# Fitting a nanobody to a DUF4258 protein

The starting design was a nanobody modelled with its CDR3 lying along an exposed strand of the target, a DUF4258 domain-containing protein from Alphaproteobacteria. Every structure and effect on binding described here came from computation, not experiment.

Target: MKIVYGSHALDTLTERGIERAWVERTLAAPESVEPDPVHPDRMRAFRTVPERDGRVLRVVYVPIPGGARVVTMFLDRGRRRKA

Starting nanobody: EVQLVESGGGLVQAGGSLRLFCAASGFTRPVIIDAWLRQAPGKRREWVADISARGITFYADSVKDRFTISRDNAKNTVSLQMNSLKPEDTAIYFCARATIISYNPPLGEYTVELYWGQGTQVTVSS

In silico complex, binder last:
Amino acid sequence: MKIVYGSHALDTLTERGIERAWVERTLAAPESVEPDPVHPDRMRAFRTVPERDGRVLRVVYVPIPGGARVVTMFLDRGRRRKA
Amino acid sequence: EVQLVESGGGLVQAGGSLRLFCAASGFTRPVIIDAWLRQAPGKRREWVADISARGITFYADSVKDRFTISRDNAKNTVSLQMNSLKPEDTAIYFCARATIISYNPPLGEYTVELYWGQGTQVTVSS
Repeated sequence: MKIVYGSHALDTLTERGIERAWVERTLAAPESVEPDPVHPDRMRAFRTVPERDGRVLRVVYVPIPGGARVVTMFLDRGRRRKA
Repeated sequence: EVQLVESGGGLVQAGGSLRLFCAASGFTRPVIIDAWLRQAPGKRREWVADISARGITFYADSVKDRFTISRDNAKNTVSLQMNSLKPEDTAIYFCARATIISYNPPLGEYTVELYWGQGTQVTVSS
């Protein structure tokens, strides 16, 4: 699986204190996946992050052959924590 | 050619222990992270544990305090010590390795490749 980060995605990781490993877990083992409601060429993957008290990480990506190009990510307050 | 090969799986009674091993070969790029994932039949793939290049470890809540990930750089191996095993730990266990691949430095793009092995079966009987 290839995971491509542009400079904006990398800056977002640093700015928001999100580890690349959390993005990689989310893309490799998502708890849910859905289309992005605003951008039809994008997908949203979700996974709880145990390091952040079980808060849900959302990763917005564009599917590419054999992987994903990461657009952005953030910790989502509106998702239910895994028990 | 890169390769990850898992071993040490098997049948064990609940409350027992197993140690899984992952042998890595052919990697020439810097390693970001080594991990163990698992997948039970009819279930989503689960990220179980990982260890960073600096030795920082993380565990899923379901295995915390029962499983220990470790790396032996001299042998280029990663292991998972699994204690106090439960029937819900039954799955195929995969080791994974992420490496940095930077094909487009002028574009400011950064590529990570995540590799998986074939997996090893762990079955925990009640």

Numbering runs sequentially along each chain, and residues belong to the nanobody unless marked as the target's. In CDR3, Gly108, Tyr110, Val112 and Leu114 formed backbone hydrogen bonds with target Ser7, Tyr5, Ile3 and Met1, respectively. From CDR2, Asp50 made a salt bridge with target Arg25, and Phe58 rested against target Glu51. In the framework, Arg44 met target Glu31, Trp47 covered target Arg25 and Ala28, and Trp116 touched target Met1.

Each step mutated the incumbent, the best design up to that point, and was compared with it.

## The paired strands and their surroundings

Step 1 combined Tyr110→Leu and Val112→Arg. The tyrosine lay against target Tyr5, Leu10 and Arg20, while the valine's backbone paired with target Ile3. The mutations were predicted to weaken binding greatly and were dropped. No reliable binding pose emerged, and this step alone could not separate their effects.

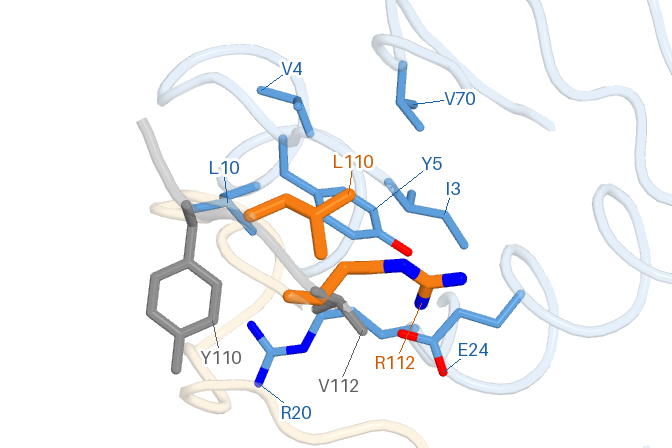
Val112→Arg and Tyr110→Leu are overlaid on the earlier pose near target Ile3, Tyr5, Leu10 and Arg20, with old side chains gray, new ones orange and target residues blue. Each close-up shows one of several predicted models, with close polar atoms joined by dashes; the text follows the consensus of the predictions, so the two can differ.

Step 2 made Tyr59→Leu, at a residue grazing target Pro50, and Glu113→Trp, at one touching target Lys2. This pair was predicted to be strongly deleterious, so the incumbent stayed. The complex could not be modelled with confidence; losing an acid beside a lysine may have contributed.

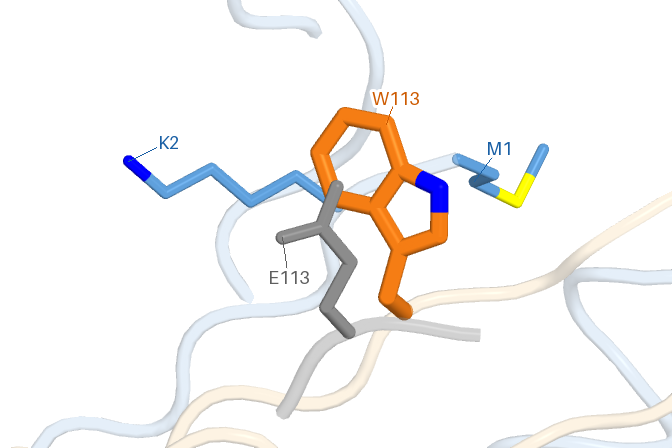
Glu113→Trp is shown beside target Met1 and Lys2.

In step 3, Phe58→Glu replaced the ring against target Glu51, and Val112→Phe enlarged the residue opposite target Ile3. Predicted binding weakened sharply, and neither was kept. Without a dependable pose, repulsion between the glutamates and crowding along the strand were only possibilities.

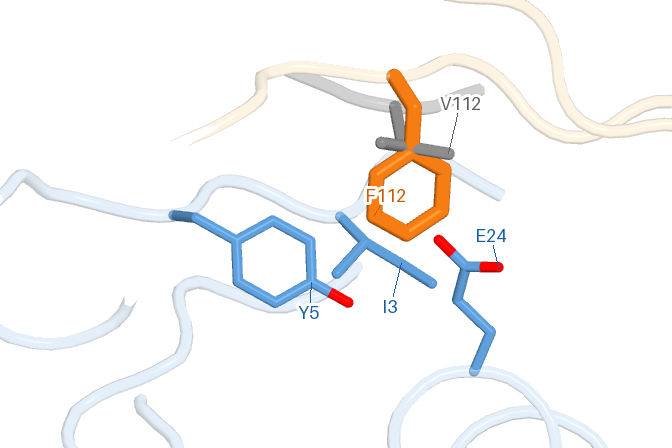
Val112→Phe is overlaid on the earlier pose near target Ile3, Tyr5 and Glu24.

Step 4 tried Val112→Ile alone, again opposite target Ile3. It was predicted to be neutral, and valine remained. Isoleucine preserved the backbone bond and reached target Tyr5 and Glu24, but Glu109 lost contact with target Val4, perhaps offsetting the gain.

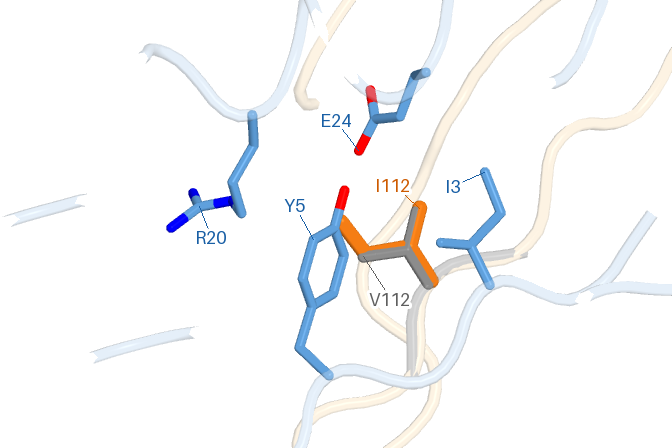
Val112→Ile appears with target Ile3, Tyr5, Arg20 and Glu24.

Step 5 applied Tyr110→Leu by itself, where the ring met target Tyr5, Leu10 and Arg20. It was predicted to strengthen binding and gave a new incumbent. Leucine kept those partners and the backbone bond, while Arg45 gained a hydrogen bond to the backbone of target Ala28. A smaller hydrophobic side chain may have let the nanobody settle more comfortably. This also implicated Arg112 in the outcome of step 1.

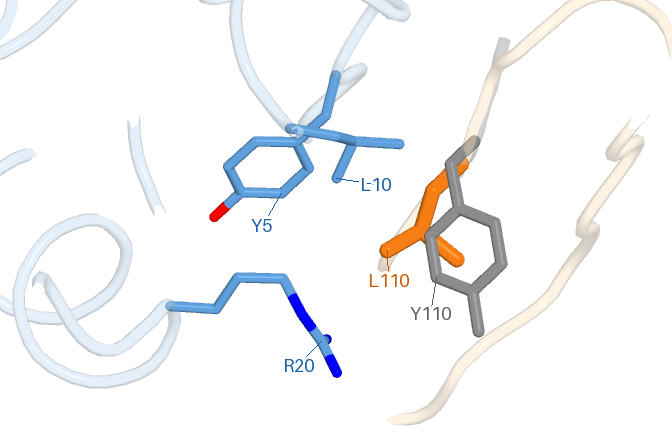
Tyr110→Leu is shown among target Tyr5, Leu10 and Arg20.

## CDR2 and the flanks of the CDR3 strand

Step 6 paired Phe58→Trp with Glu113→Asp. In this incumbent, Phe58 touched target Arg25 and Pro50, and Glu113 touched target Lys2. The variant was predicted to be highly deleterious and was set aside. Both mutations conserved chemical character, and with no trustworthy pose the cause stayed unclear.

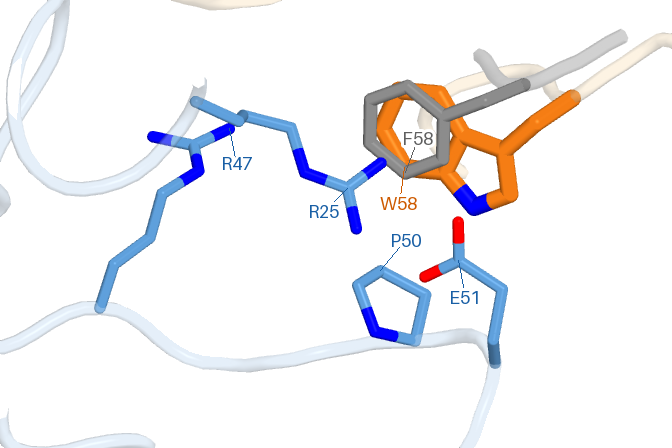
Phe58→Trp appears near target Arg25, Arg47, Pro50 and Glu51.

Step 7, Asp50→Phe, changed the salt-bridge partner of target Arg25. It was predicted to weaken binding severely, so aspartate stayed. The nanobody could not be placed reliably, plausibly because a bulky neutral ring could not substitute for the charge pair.

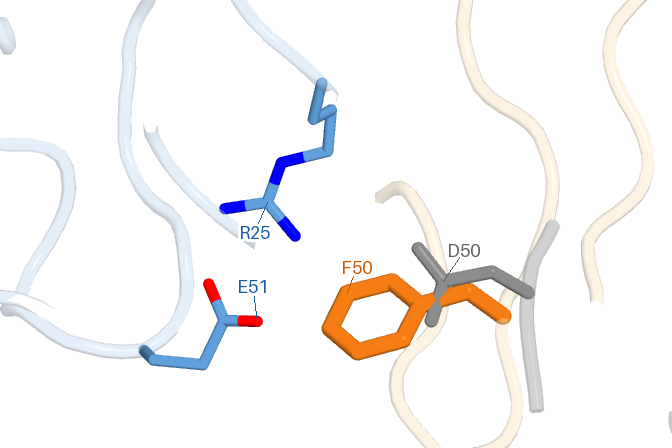
Asp50→Phe is shown with target Arg25 and Glu51.

Step 8 introduced Gly108→Ile and Leu114→Phe, at residues whose backbones bonded to target Ser7 and Met1. Much weaker binding was predicted, and both were discarded. The bonds survived, with Ile108 now leaning on target Ser7 and Phe114 on target Met1, Glu24 and Ala28. These added contacts did not explain the loss.

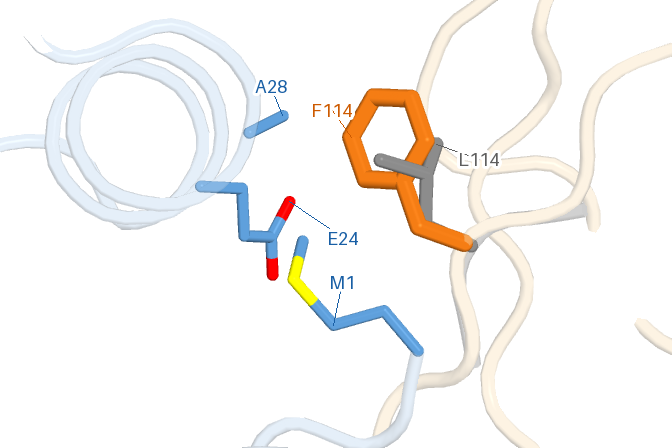
Leu114→Phe appears beside target Met1, Glu24 and Ala28.

Step 9 combined Ile101→Ser and Glu109→Arg. Ile101 touched target Lys2; Glu109 lay on target Val4 and, in this incumbent, formed a salt bridge with target Arg69. The pair was predicted to be strongly deleterious and went no further. No convincing pose resulted, possibly because the charge reversal brought two arginines together.

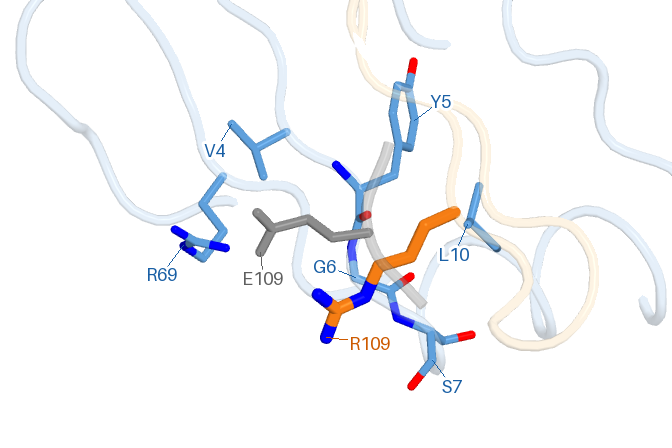
Glu109→Arg is overlaid on the earlier pose near target Val4 and Arg69.

Step 10 made Ile32→Leu in CDR1, where isoleucine brushed target Arg20 and Glu24, and Gly108→Asn, where glycine offered target Ser7 only a backbone bond. Together they were predicted to strengthen binding greatly, and both entered the incumbent. Leu32 merely grazed target Arg20, whereas Asn108 added packing and another hydrogen bond to target Ser7. An amide suits a serine neighbor, although this step could not apportion the credit.

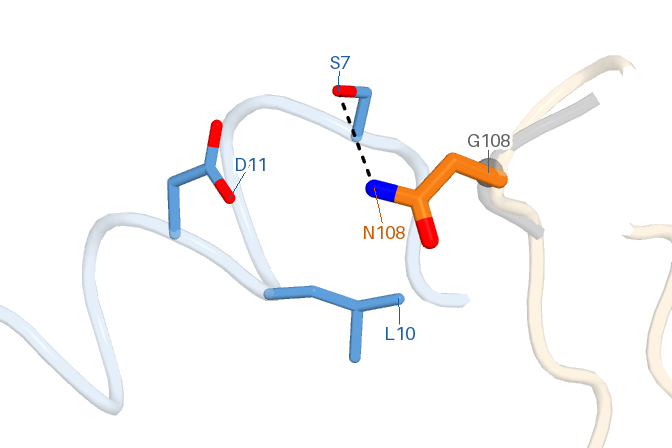
Gly108→Asn is shown with target Ser7, Leu10 and Asp11.

## Around the target's charged side chains

In step 11, Ala98→His and Glu113→Met altered CDR3 residues in light contact with the target, the first at its Glu24 and the second at its Met1 and Lys2. Predicted binding fell steeply, leaving the incumbent unchanged. Yet His98 hydrogen-bonded to target Glu24, Met113 packed against target Met1 and Lys2, and Ile33 reached target Ala21. The contacts gave no clear reason for the decline.

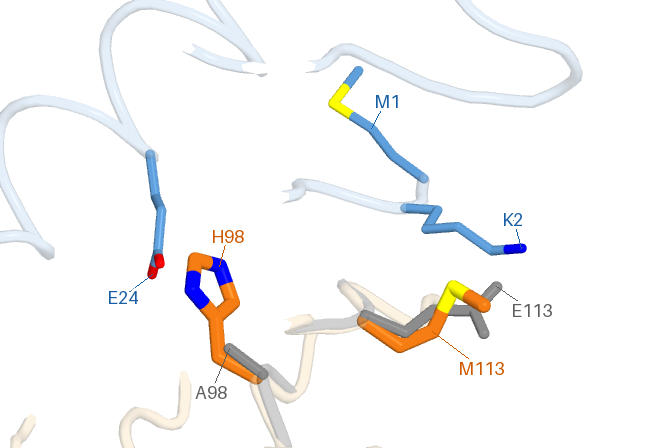
Glu113→Met and Ala98→His appear with target Met1, Lys2 and Glu24.

Step 12 made Glu109→Phe, at the contact with target Val4 and Arg69, and Val112→Trp, opposite target Ile3. They were predicted to be very deleterious and were rejected. The pose was uncertain, but a lost salt bridge or excess bulk on the strand could have been responsible.

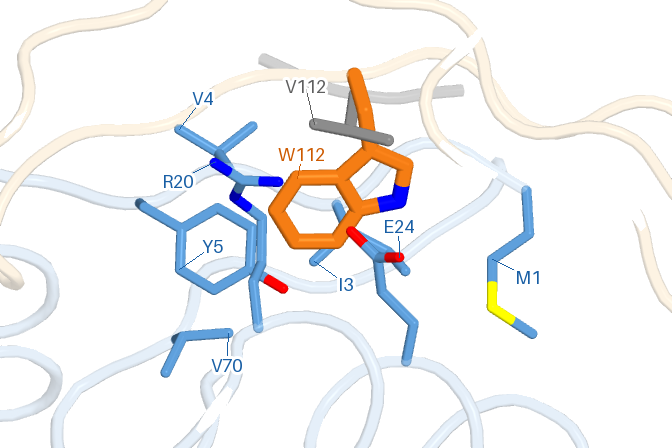
Val112→Trp is overlaid on the earlier pose near target Ile3, Tyr5, Arg20 and Glu24.

Step 13 isolated Phe58→Trp, where phenylalanine now spanned target Arg25, Pro50 and Glu51. This was predicted to weaken binding, and phenylalanine was retained. Tryptophan kept those neighbors and hydrogen-bonded to target Glu51, while Asn108 lost its extra bond to target Ser7. The larger ring may have shifted how the nanobody sat.

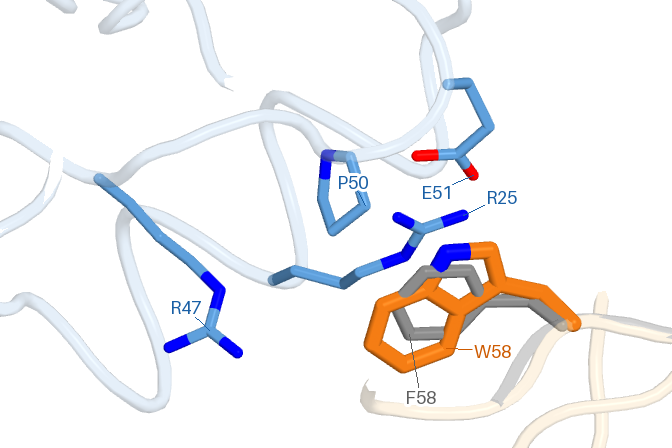
Phe58→Trp is shown among target Arg25, Arg47, Pro50 and Glu51.

Step 14 joined Leu32→Phe, at a glancing contact with target Arg20, to Glu109→Arg, beside target Val4 and Arg69. A large weakening of binding was predicted, and neither advanced. As in step 9, no reliable pose emerged, consistent with repulsion from target Arg69, though the charge reversal was never tested alone.

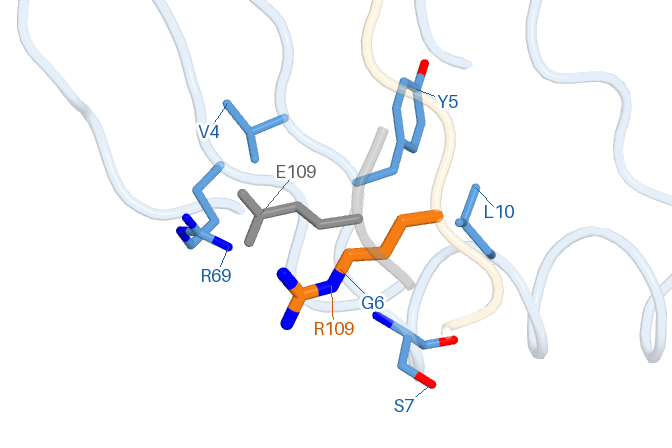
Glu109→Arg is superimposed on the earlier pose beside target Val4, Ser7 and Arg69.

Step 15 combined Phe58→Tyr, against target Arg25, Pro50 and Glu51, with Leu114→Asp, at the backbone partner of target Met1. The pair was predicted to be severely deleterious and was dropped. Its placement was uncertain; an acid may have been poorly suited to the nonpolar methionine nearby.

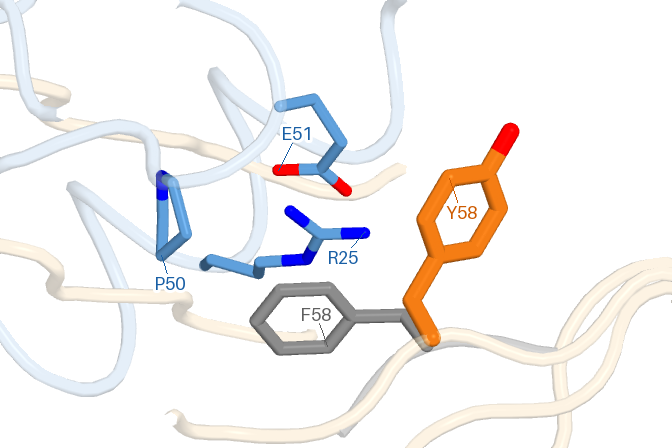
Phe58→Tyr is overlaid on the earlier pose near target Arg25, Pro50 and Glu51.

## Along the target's helices

Step 16, Asn108→Val, replaced the amide that touched and hydrogen-bonded to target Ser7. It was predicted to weaken binding greatly, so asparagine stayed. Valine retained the backbone bond and packing but not the extra hydrogen bond, and Ile101 gained contact with target Lys2. Like step 8, this suggested that a nonpolar side chain branching next to the backbone fitted poorly here.

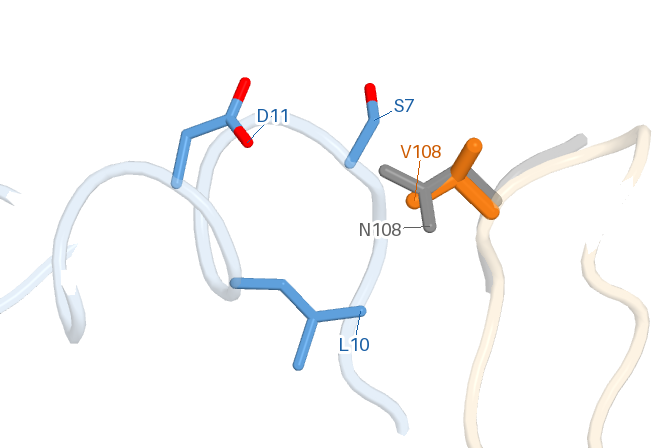
Asn108→Val appears with target Ser7, Leu10 and Asp11.

Step 17 brought Ile33→Arg and Leu107→Ile. Ile33 had only skimmed target Ala21 and Glu24, as Leu107 had target Ser7. The pair was predicted to be beneficial and was carried forward. Arg33 lay against target Ala21 and formed a salt bridge with target Glu24, while Ile107 remained peripheral. The new charge pair was a plausible cause, though not isolated. Asn108 lost its extra hydrogen bond, suggesting that this bond was not its only value.

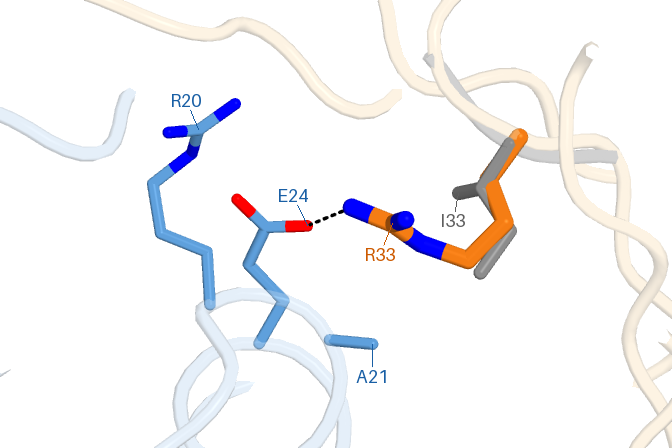
Ile33→Arg is shown beside target Arg20, Ala21 and Glu24.

Step 18 made Asp50→Tyr, at the salt bridge with target Arg25, and Leu110→Ile, against target Tyr5, Leu10 and Arg20. Binding was predicted to be far weaker, and the incumbent held. Tyr50 instead touched target Ala21 and hydrogen-bonded to target Glu51; Ile110 kept its backbone bond but packed only against target Leu10. Despite new packing by Val112 and Leu114, Trp47 and Phe58 lost contacts, and Arg33 approached the like-charged target Arg20. The interface appeared to have slipped, through either mutation or both.

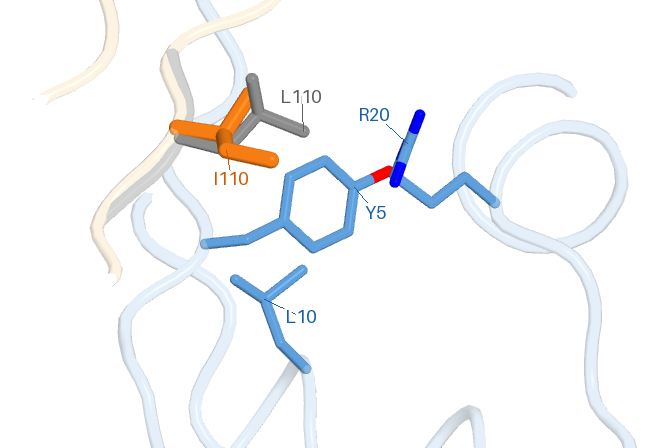
Leu110→Ile appears among target Tyr5, Leu10 and Arg20.

Step 19 paired Phe58→Gln, against target Arg25, Pro50 and Glu51, with Glu109→Met, beside target Val4 and Arg69. Predicted binding was essentially unchanged, and neither was adopted. Gln58 kept target Pro50 and Glu51, Met109 kept target Val4 without the salt bridge, and Trp47 traded target Ala28 for target Pro50. Flexible, uncharged side chains apparently preserved enough packing, at least in combination.

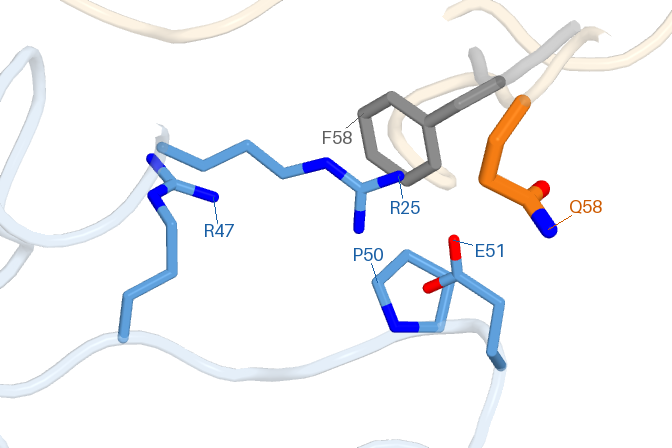
Phe58→Gln is shown with target Arg25, Arg47, Pro50 and Glu51.

## The interface as a whole

The best design was the incumbent from step 17, carrying Ile32→Leu, Ile33→Arg, Leu107→Ile, Gly108→Asn and Tyr110→Leu. Its interface was modelled with confidence, and its predicted binding was far stronger than the starting design's.

Final nanobody: EVQLVESGGGLVQAGGSLRLFCAASGFTRPVLRDAWLRQAPGKRREWVADISARGITFYADSVKDRFTISRDNAKNTVSLQMNSLKPEDTAIYFCARATIISYNPPINELTVELYWGQGTQVTVSS

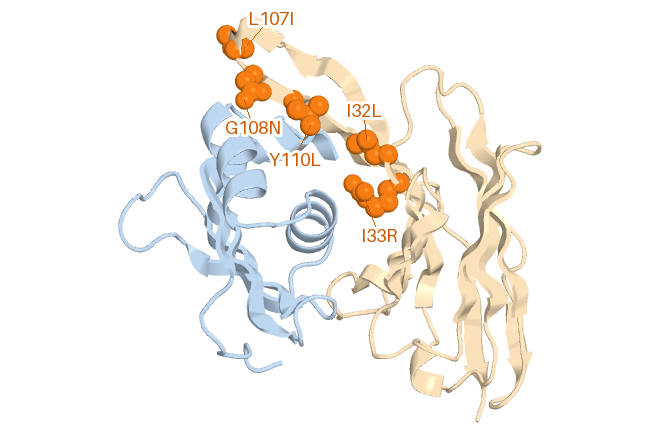
The final complex shows the target in pale blue and the nanobody in pale orange, with side chains that differ from the start as orange spheres.

The predictions favored a binder whose CDR3 backbone paired with the target from its Met1 to its Ser7. Along that strand, they preferred polar asparagine at 108, leucine over tyrosine at 110, and a modest aliphatic side chain, valine or isoleucine, at 112. Against the target's helix, they favored complementary charges: Asp50 facing target Arg25 and, less certainly, Arg33 facing target Glu24. Trp47, Phe58 and Trp116 supplied packing, although the ring at 58 and the acid at 109 could be exchanged together for glutamine and methionine.

The clearest things to avoid were phenylalanine at 50, valine at 108 and, less severely, tryptophan at 58. Paired mutations also cast doubt on arginine at 109, arginine or aromatics at 112, and the replacements tried for Glu113 and Leu114. Adding contacts was not enough by itself to improve predicted binding.